# Tuning a minibinder against an IPExxxVDY family protein

The starting design is an 87-residue minibinder that lays two helices, a strand and nearby loops against its target, a bacterial protein of the IPExxxVDY family. All structures and changes in binding described here come from computation, not from measurement.

Target sequence: MQWLDEDFADACDFELLGLSSHLPPHRLAWELNQHLEWRLEFFKVLEIQQRKGHSEHTVYRYEDASSHGSQTWYVIENKAPNGMVARFKGGAEMDYLVQAMDETGAAVEAIGRIRPMRGINYILQLDPLESGAIEHLALMDIIPEAED

Starting binder: MIITLQLIARYRVDGEPVTDADSLTVEEDPAGTVDFDELFDQIDAVLDAKAAESSGPIDVRLELLTPTDNPELLEFVRFFRNPRYRR

Backbone model:
């Protein structure tokens, strides 16, 4: 039976990149904005129940509207003191995740533009199905509006 | 040209609300270029000091005190109106 795989595949209508950087979230988001001409803005703090309590992860969001449609991007602080949003097999620990909603190929194209940026150690495409975080990533748009 | 900004931070110390305002300065050269690394260094130093006292997140915004039409600085200030800082 493949219901779990098919359910996750239906929920994974997005592309995912892993990014290693020593920059703090606000500096990284600003550098991405300048290099890519994006308008990332603080979106929310993603709270995840972990074994040692809640972990809190900063999320930036950019909606790229175009004449043919929109592309939504999230830049997600992956690591926090109490845990991580996503862990990948093979022990890779990404400092950040970059999520591109919809499977348009935009994330793969962005790799070449992001990789040479100052402060980026490396960037690679990730398989969302291997993240262990599908429920959070698939529902990234859903937040309490009362964040202020 | 010297541009002065104010970093306004709201957070809690032992459950009590605190609002601080700290002045920041940056030089805009004649071509309109601003050293954002220096500006970030000042911001981070101020926020790290507050994070050592804070029992939670720090709400941050920037305000320009020196009038300017510099589009990158205006965008930078807008970028910082909603960040929630924690370290």
């Amino acid at each position: 039976m493949q219901w779990l795989d098919e359910d996750f595949a239906d929920a994974c209508d997005f592309e995912l990149l892993g990014l290693s950087s020593h920059l703090p979230p606000h500096r990284l988001a600003w550098e991405l904005n300048q290099h890519l001409e994006w308008r990332l803005e603080f979106f929310k703090v993603l709270e995840i129940q972990q074994r040692k309590g809640h972990s809190e992860h900063t999320v930036y969001r950019y909606e790229d509207a175009s004449s043919h449609g929109s592309q939504t991007w999230y830049v997600i602080e992956n690591k926090a003191p109490n845990g991580m949003v996503a862990r990948f097999k093979g022990g890779a620990e990404m400092d950040y995740l970059v999520q591109a909603m919809d499977e348009t190929g935009a994330a793969v194209e962005a790799i070449g533009r992001i990789r040479p940026m100052r402060g980026i150690n490396y960037i690679l495409q990730l398989d969302p199905l291997e993240s262990g975080a599908i429920e959070h990533l698939a529902l990234m748009d859903i937040i309490p509006e009362a964040e202020d | 040209m010297i541009i002065t900004l104010q970093l306004i931070a709201r957070y809690r110390v032992d459950g009590e609300p605190v609002t601080d305002a700290d002045s920041l300065t940056v030089e805009e050269d004649p071509a309109g270029t601003v050293d954002f690394d220096e500006l970030f260094d000042q911001i981070d130093a101020v926020l790290d000091a507050k994070a050592a006292e804070s029992s939670g997140p720090i709400d941050v915004r920037l305000e320009l005190l020196t009038p300017t039409d510099n589009p990158e600085l205006l965008e930078f200030v807008r970028f910082f109106r909603n960040p929630r800082y924690r370290r």

The binder's Phe36, Phe40, Glu75, Phe76, Phe79, Phe80 and Tyr85 gather around a target helix carrying His26, Arg27 and Trp30. Its Asp37, Asp41 and Asp44 face the target's Arg27 and Arg118, while its tail reaches the strand residues Phe42 and Val45. Each trial mutates the template, the best design so far, and is ranked against it by predicted binding.

## The first helix

Trial 1 changes Asp37 to Gln, and the design ranks lower. The aspartate forms a salt bridge with the target's Arg118 and a backbone hydrogen bond with Arg27, but lies near the like-charged Glu31. Glutamine hydrogen-bonds to Arg27 and Glu31 and gives up the bridge. That charge pair seems to be worth more than relief from the repulsion.

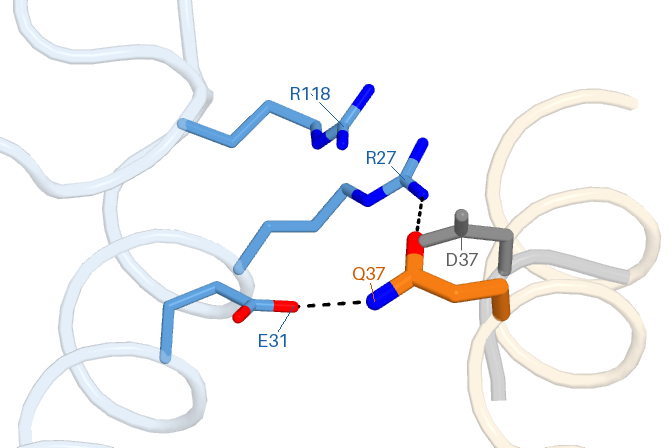
Asp37 to Gln beside Arg27, Glu31 and Arg118, with the old side chain gray, the new one orange and the target's residues blue. These views use one predicted model apiece and draw its polar contacts as dashes; the discussion ignores those that don't recur across predictions.

Trial 2 combines Phe40 to Leu with Asp44 to Ile and ranks far lower. Leucine still meets the target's Arg27 and Trp30 but, unlike the ring, misses His26. Isoleucine rests on the target's Pro24, abandoning the aspartate's hydrogen bond to His26 and salt bridge to Arg27. New polar links from the binder's Arg84 and Arg86 to the target's Glu56 do not compensate. Both mutations loosen the hold on His26, but their effects cannot be separated.

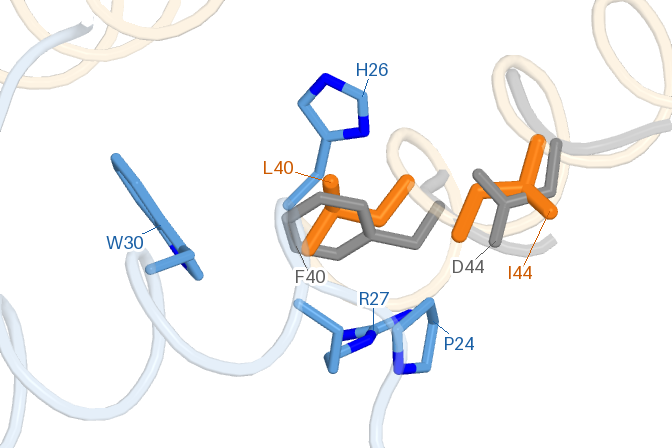
Phe40 to Leu and Asp44 to Ile, with the target's Pro24, His26, Arg27 and Trp30.

## The second helix, the tail and the acidic edge

In trial 3, Phe80 to Met and Arg86 to Lys give a design that ranks higher and becomes the template. Methionine makes no steady contact where phenylalanine touched the target's His26. Lysine leaves the arginine's place on the target's Val45 to lie against Glu56 and His57 and form a salt bridge with Glu77. Pairing with this acidic patch is a plausible source of the gain, though neither mutation is tested alone.

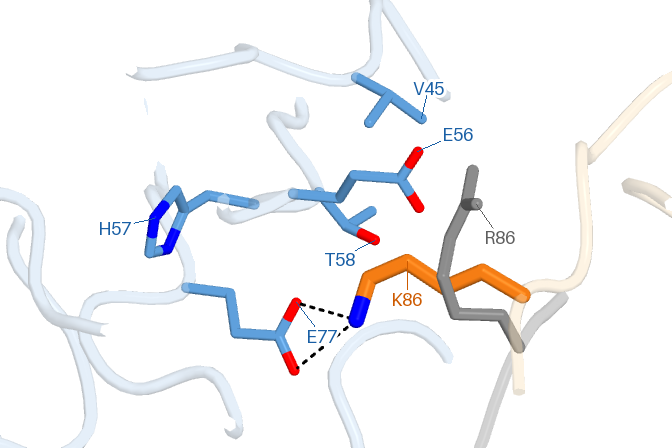
Arg86 to Lys among the target's Val45, Glu56, His57, Thr58 and Glu77.

With Ala31 to Asp and Phe79 to Gln, trial 4 ranks far lower. Binder position 31 has no steady contact in either form. Phe79, however, nestles among the target's His26, Ala29, Trp30 and Tyr60. Glutamine keeps Ala29 and Trp30 and hydrogen-bonds to Asn33, but loses His26 and Tyr60. Other contacts shift too, including loss of the bridge from the binder's Asp41 to Arg27. A polar amide in this largely nonpolar pocket is the likelier cause.

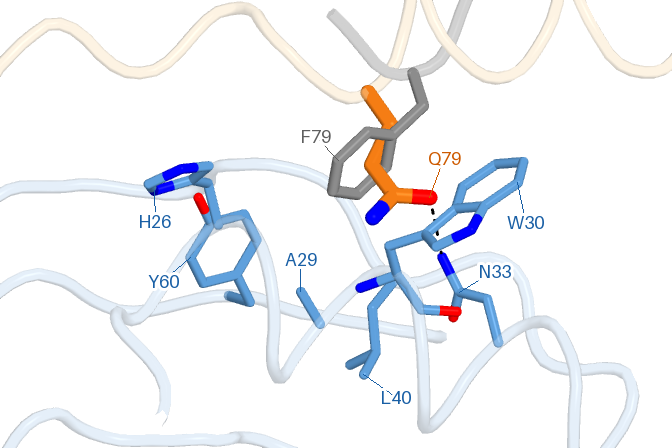
Phe79 to Gln, with the target's His26, Ala29, Trp30, Asn33 and Tyr60.

Trial 5 makes one mutation, Asp37 to Asn, which ranks lower. Asparagine is about the size of aspartate but neutral: it only grazes the target's Arg27 and Glu31, and the salt bridge to Arg118 disappears. Two amides of different length now point to the same inference, that the negative charge matters here.

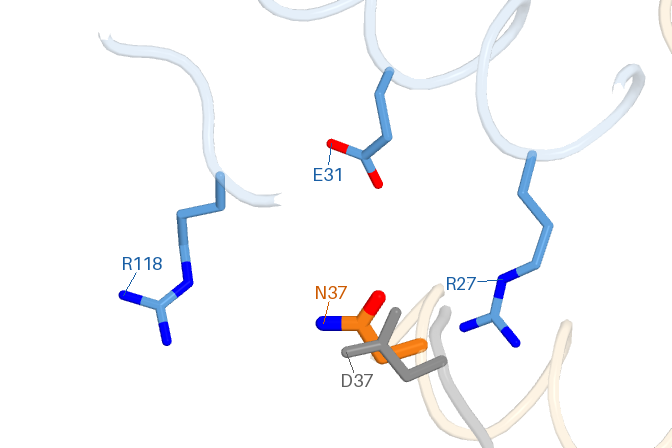
Asp37 to Asn near the target's Arg27, Glu31 and Arg118.

## The strand and neighbouring loops

Changing Pro83 to Ile in trial 6 ranks higher, and the mutation is carried forward. Proline only brushes the target's Phe42, whereas isoleucine settles against His26. The binder's Met80 now reaches His26 too, although its Lys86 leaves the target's His57. A branched hydrophobic residue suits a strand better than proline does, and it probably improves the packing around the histidine.

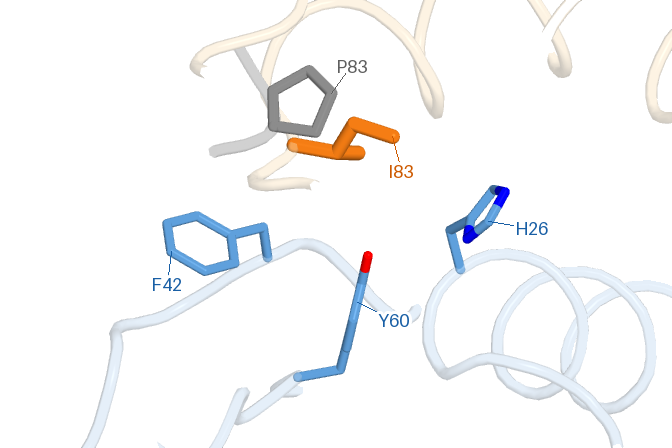
Pro83 to Ile, with the target's His26, Phe42 and Tyr60.

Trial 7 pairs Pro57 to Leu with Lys86 to Arg; the result ranks higher and is the new template. Proline scarcely reaches the target's Glu56, while leucine covers both Glu56 and Val45. The restored arginine keeps the salt bridge to Glu77 and the hydrogen bond to Glu56's backbone that lysine makes in the preceding template, and adds contact with the target's Pro81. The binder's Arg84 also meets the target's Thr58. Broader coverage of this edge may explain the gain, with either mutation contributing.

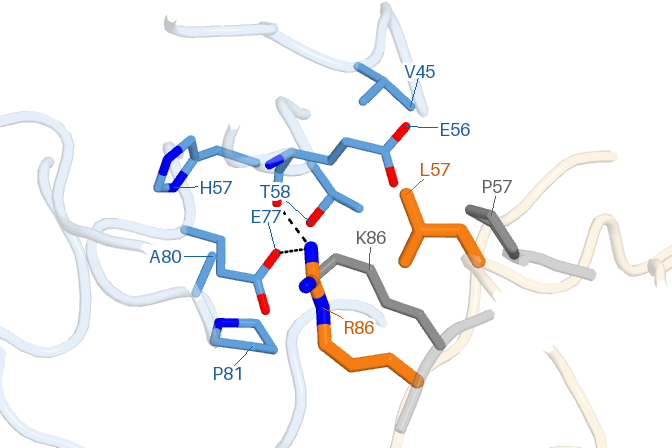
Pro57 to Leu and Lys86 to Arg, with the target's Val45, Glu56, Thr58, Glu77 and Pro81.

## Around His26 and Trp30

Phe40 to Gln and Phe79 to Met, made together in trial 8, rank far lower. In the template both rings press on the target's His26 and Trp30, with Phe40 also meeting Arg27 and Phe79 meeting Ala29 and Tyr60. The mutant cannot be placed on the target with confidence, so it has no new contacts to interpret. Replacing both rings with flexible chains, one of them polar, probably undermines the centre of the interface.

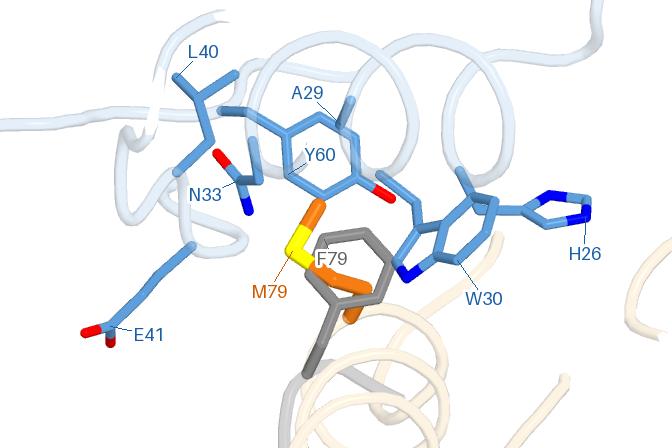
Phe79 to Met, with the target's His26, Ala29, Trp30 and Tyr60.

Trial 9 shortens Glu75 to Asp and ranks about the same, so the template stays. Glutamate lies against the target's Trp30, which aspartate hardly reaches. This contact apparently contributes little.

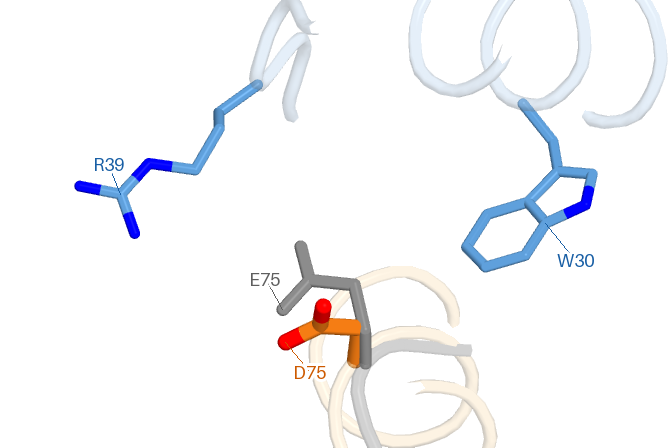
Glu75 to Asp near the target's Trp30 and Arg39.

Trial 10 introduces Asp41 to Tyr and Tyr85 to Leu, with little change in rank, and neither is kept. Tyr41 finds no steady partner in place of the salt bridge to the target's Arg27, and the binder's Asp44 loses its bridge to that arginine too. Leu85 takes over the tyrosine's contact with the target's His26, and the binder's Ile83 gains one with Phe42. These bridges seem dispensable, unless the altered packing offsets their loss.

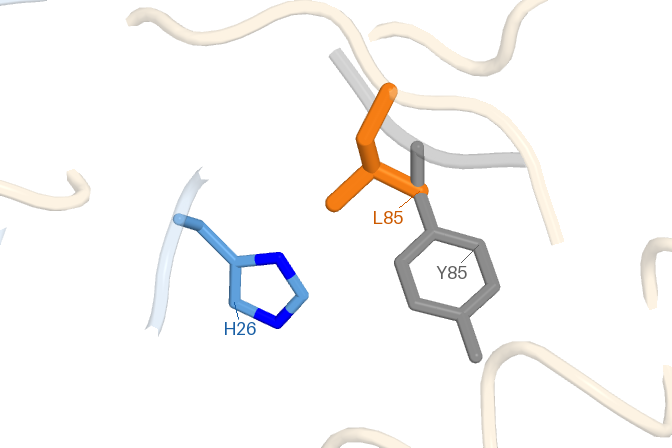
Tyr85 to Leu against the target's His26.

The design in trial 11, carrying Phe79 to Ile and Arg86 to Asn, ranks far lower. Isoleucine touches the target's Trp30 and Asn33 but no longer His26, Ala29 or Tyr60. Asparagine keeps the target's Pro81 while losing the links to Glu56 and Glu77. Isoleucine's branch close to the backbone may fit the pocket badly, and asparagine may be too short for the acidic patch; either could account for the drop.

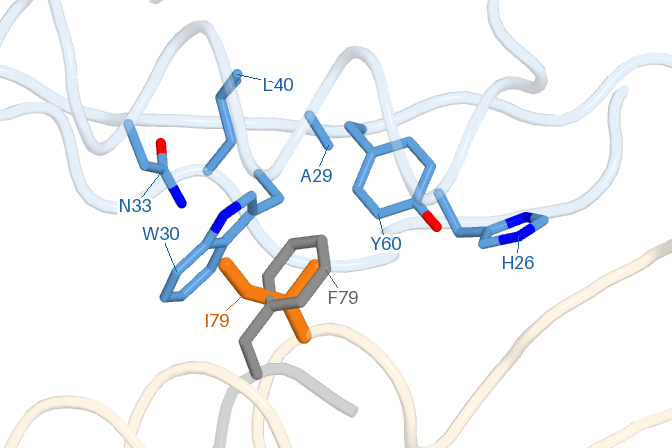
Phe79 to Ile, with the target's His26, Ala29, Trp30, Asn33 and Tyr60.

## The polar rim

Trial 12, Arg78 to Leu with Arg86 to Gln, ranks level with the template and is set aside. Leucine makes no steady contact, removing both a salt bridge to the target's Glu41 and a like-charge encounter with Arg39, effects that may cancel. Glutamine retains the target's Pro81 and the bond to Glu56's backbone, and hydrogen-bonds to Glu77. A long, neutral hydrogen-bond donor can apparently stand in for arginine here.

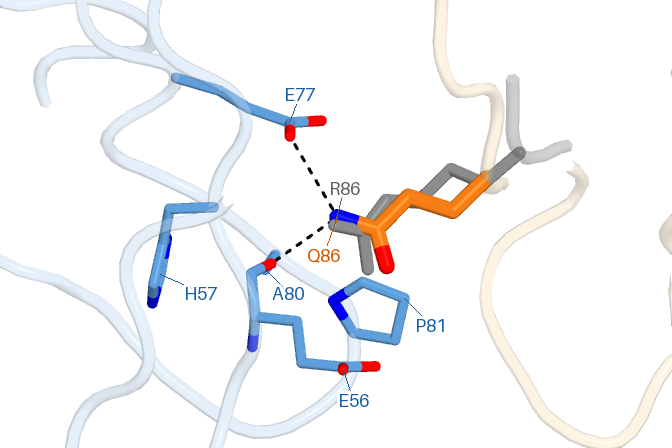
Arg86 to Gln, with the target's Glu56, Glu77 and Pro81.

Asp44 to Glu and Asp59 to Pro leave the rank essentially unchanged in trial 13, and the template stands. Glutamate preserves the hydrogen bond to the target's His26 and the salt bridge to Arg27, adding some packing on His26. Binder position 59 has no steady target contact before or after. Much the same chemistry gives much the same result.

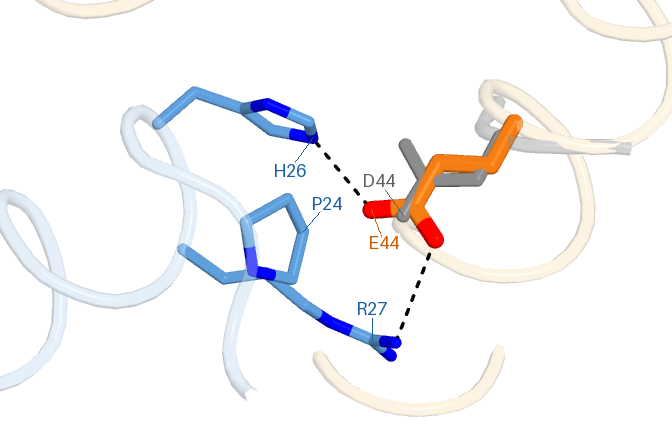
Asp44 to Glu beside the target's Pro24, His26 and Arg27.

## The helical face and its flanks

Trial 14 makes Glu72 to Ala and Phe76 to Leu, ranks about even, and is not adopted. Glu72 only skims the target's Trp30 and Gln34, and alanine still skims Trp30. Leucine replaces the ring against Trp30. The binder's Phe36 loses that tryptophan while its Ile83 gains the target's Tyr60. Position 76 seems not to need an aromatic ring.

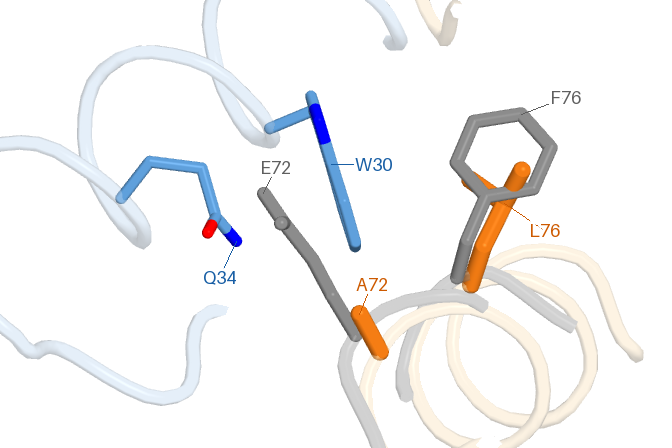
Glu72 to Ala and Phe76 to Leu, with the target's Trp30 and Gln34.

Phe79 to Leu, alone in trial 15, ranks much like the template, which is retained. Leucine loses the target's His26 but keeps Ala29, Trp30 and Tyr60. The binder's Glu72 and Arg78 pick up hydrogen bonds to the target's Gln34 and Leu40 backbone, respectively. Glutamine and isoleucine both lost Tyr60, so reaching it with a nonpolar side chain may matter more than aromaticity, though those designs carried second mutations.

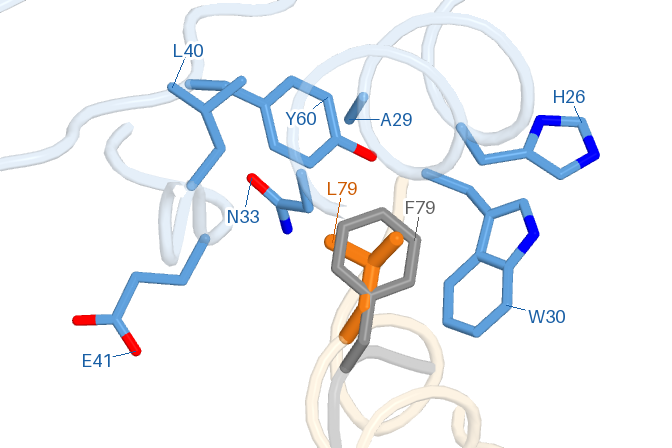
Phe79 to Leu among the target's His26, Ala29, Trp30 and Tyr60.

Trial 16 joins Asn82 to Met with Arg86 to Gln and ranks neither higher nor lower, so both are dropped. Methionine rests on the target's Phe42, which asparagine hardly touches. Glutamine again holds the target's Glu56, Glu77 and Pro81, trading the salt bridge for a hydrogen bond. The added packing brings no evident net benefit.

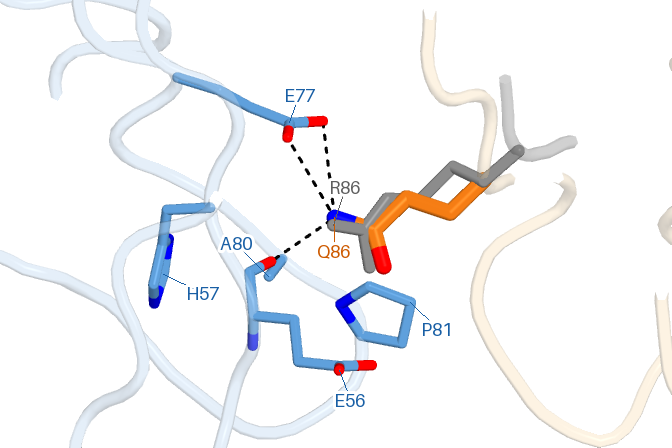
Arg86 to Gln next to the target's Glu56, Glu77 and Pro81.

In trial 17, Asp44 to Ala with Phe76 to Leu ranks on a par with the template and is not kept. Alanine gives up the links to the target's His26 and Arg27, and the binder's Asp41 also loses its bridge to Arg27. Leu76 again meets the target's Trp30. Asp44 thus appears dispensable, which suggests that the drop in trial 2 came from losing Phe40 or from a poor fit of isoleucine at 44.

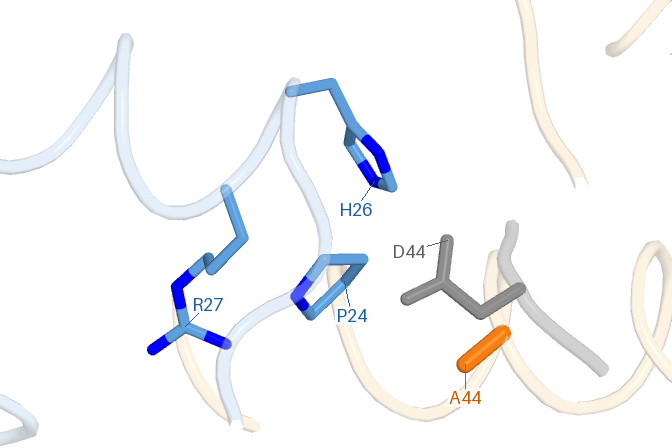
Asp44 to Ala near the target's Pro24, His26 and Arg27.

## What this target wants

The best design is the template from trial 7, which ranks far higher than the start and has a confidently predicted interface. It carries Pro57 to Leu, Phe80 to Met and Pro83 to Ile, with position 86 back to arginine.

Final binder: MIITLQLIARYRVDGEPVTDADSLTVEEDPAGTVDFDELFDQIDAVLDAKAAESSGLIDVRLELLTPTDNPELLEFVRFMRNIRYRR

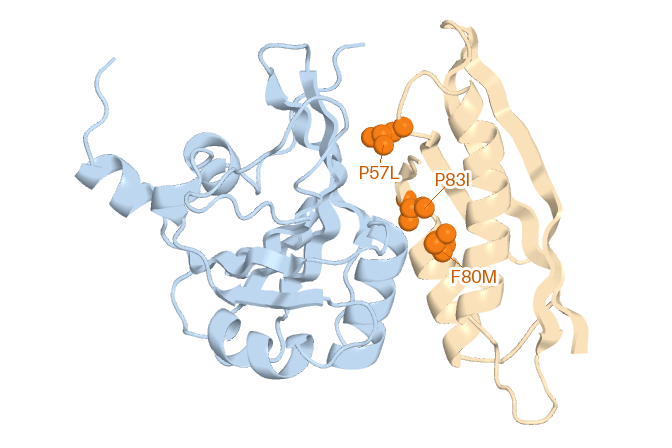
The final complex, with the target pale blue, the binder pale orange and side chains that differ from the start as orange spheres.

The predictions favor a hydrophobic cluster around the target's His26 and Trp30. On the binder, that means phenylalanine at 40, phenylalanine or leucine at 79 reaching the target's Ala29 and Tyr60, and isoleucine rather than proline at 83. They also favor aspartate at 37, facing the target's Arg118. At the other edge, the preferred designs have leucine at 57 over the target's Val45 and Glu56, and a long hydrogen-bond donor at 86, whether arginine, lysine or glutamine, reaching Glu56 and Glu77.

Binder positions 41, 44, 72, 75, 76, 78, 82 and 85 accept the right substitutions with little predicted change, even when a salt bridge is lost. The clearest thing to avoid is a neutral amide at 37. Replacing Phe40, putting glutamine, methionine or isoleucine at 79, and shortening 86 to asparagine also look risky, although each is seen only alongside another mutation.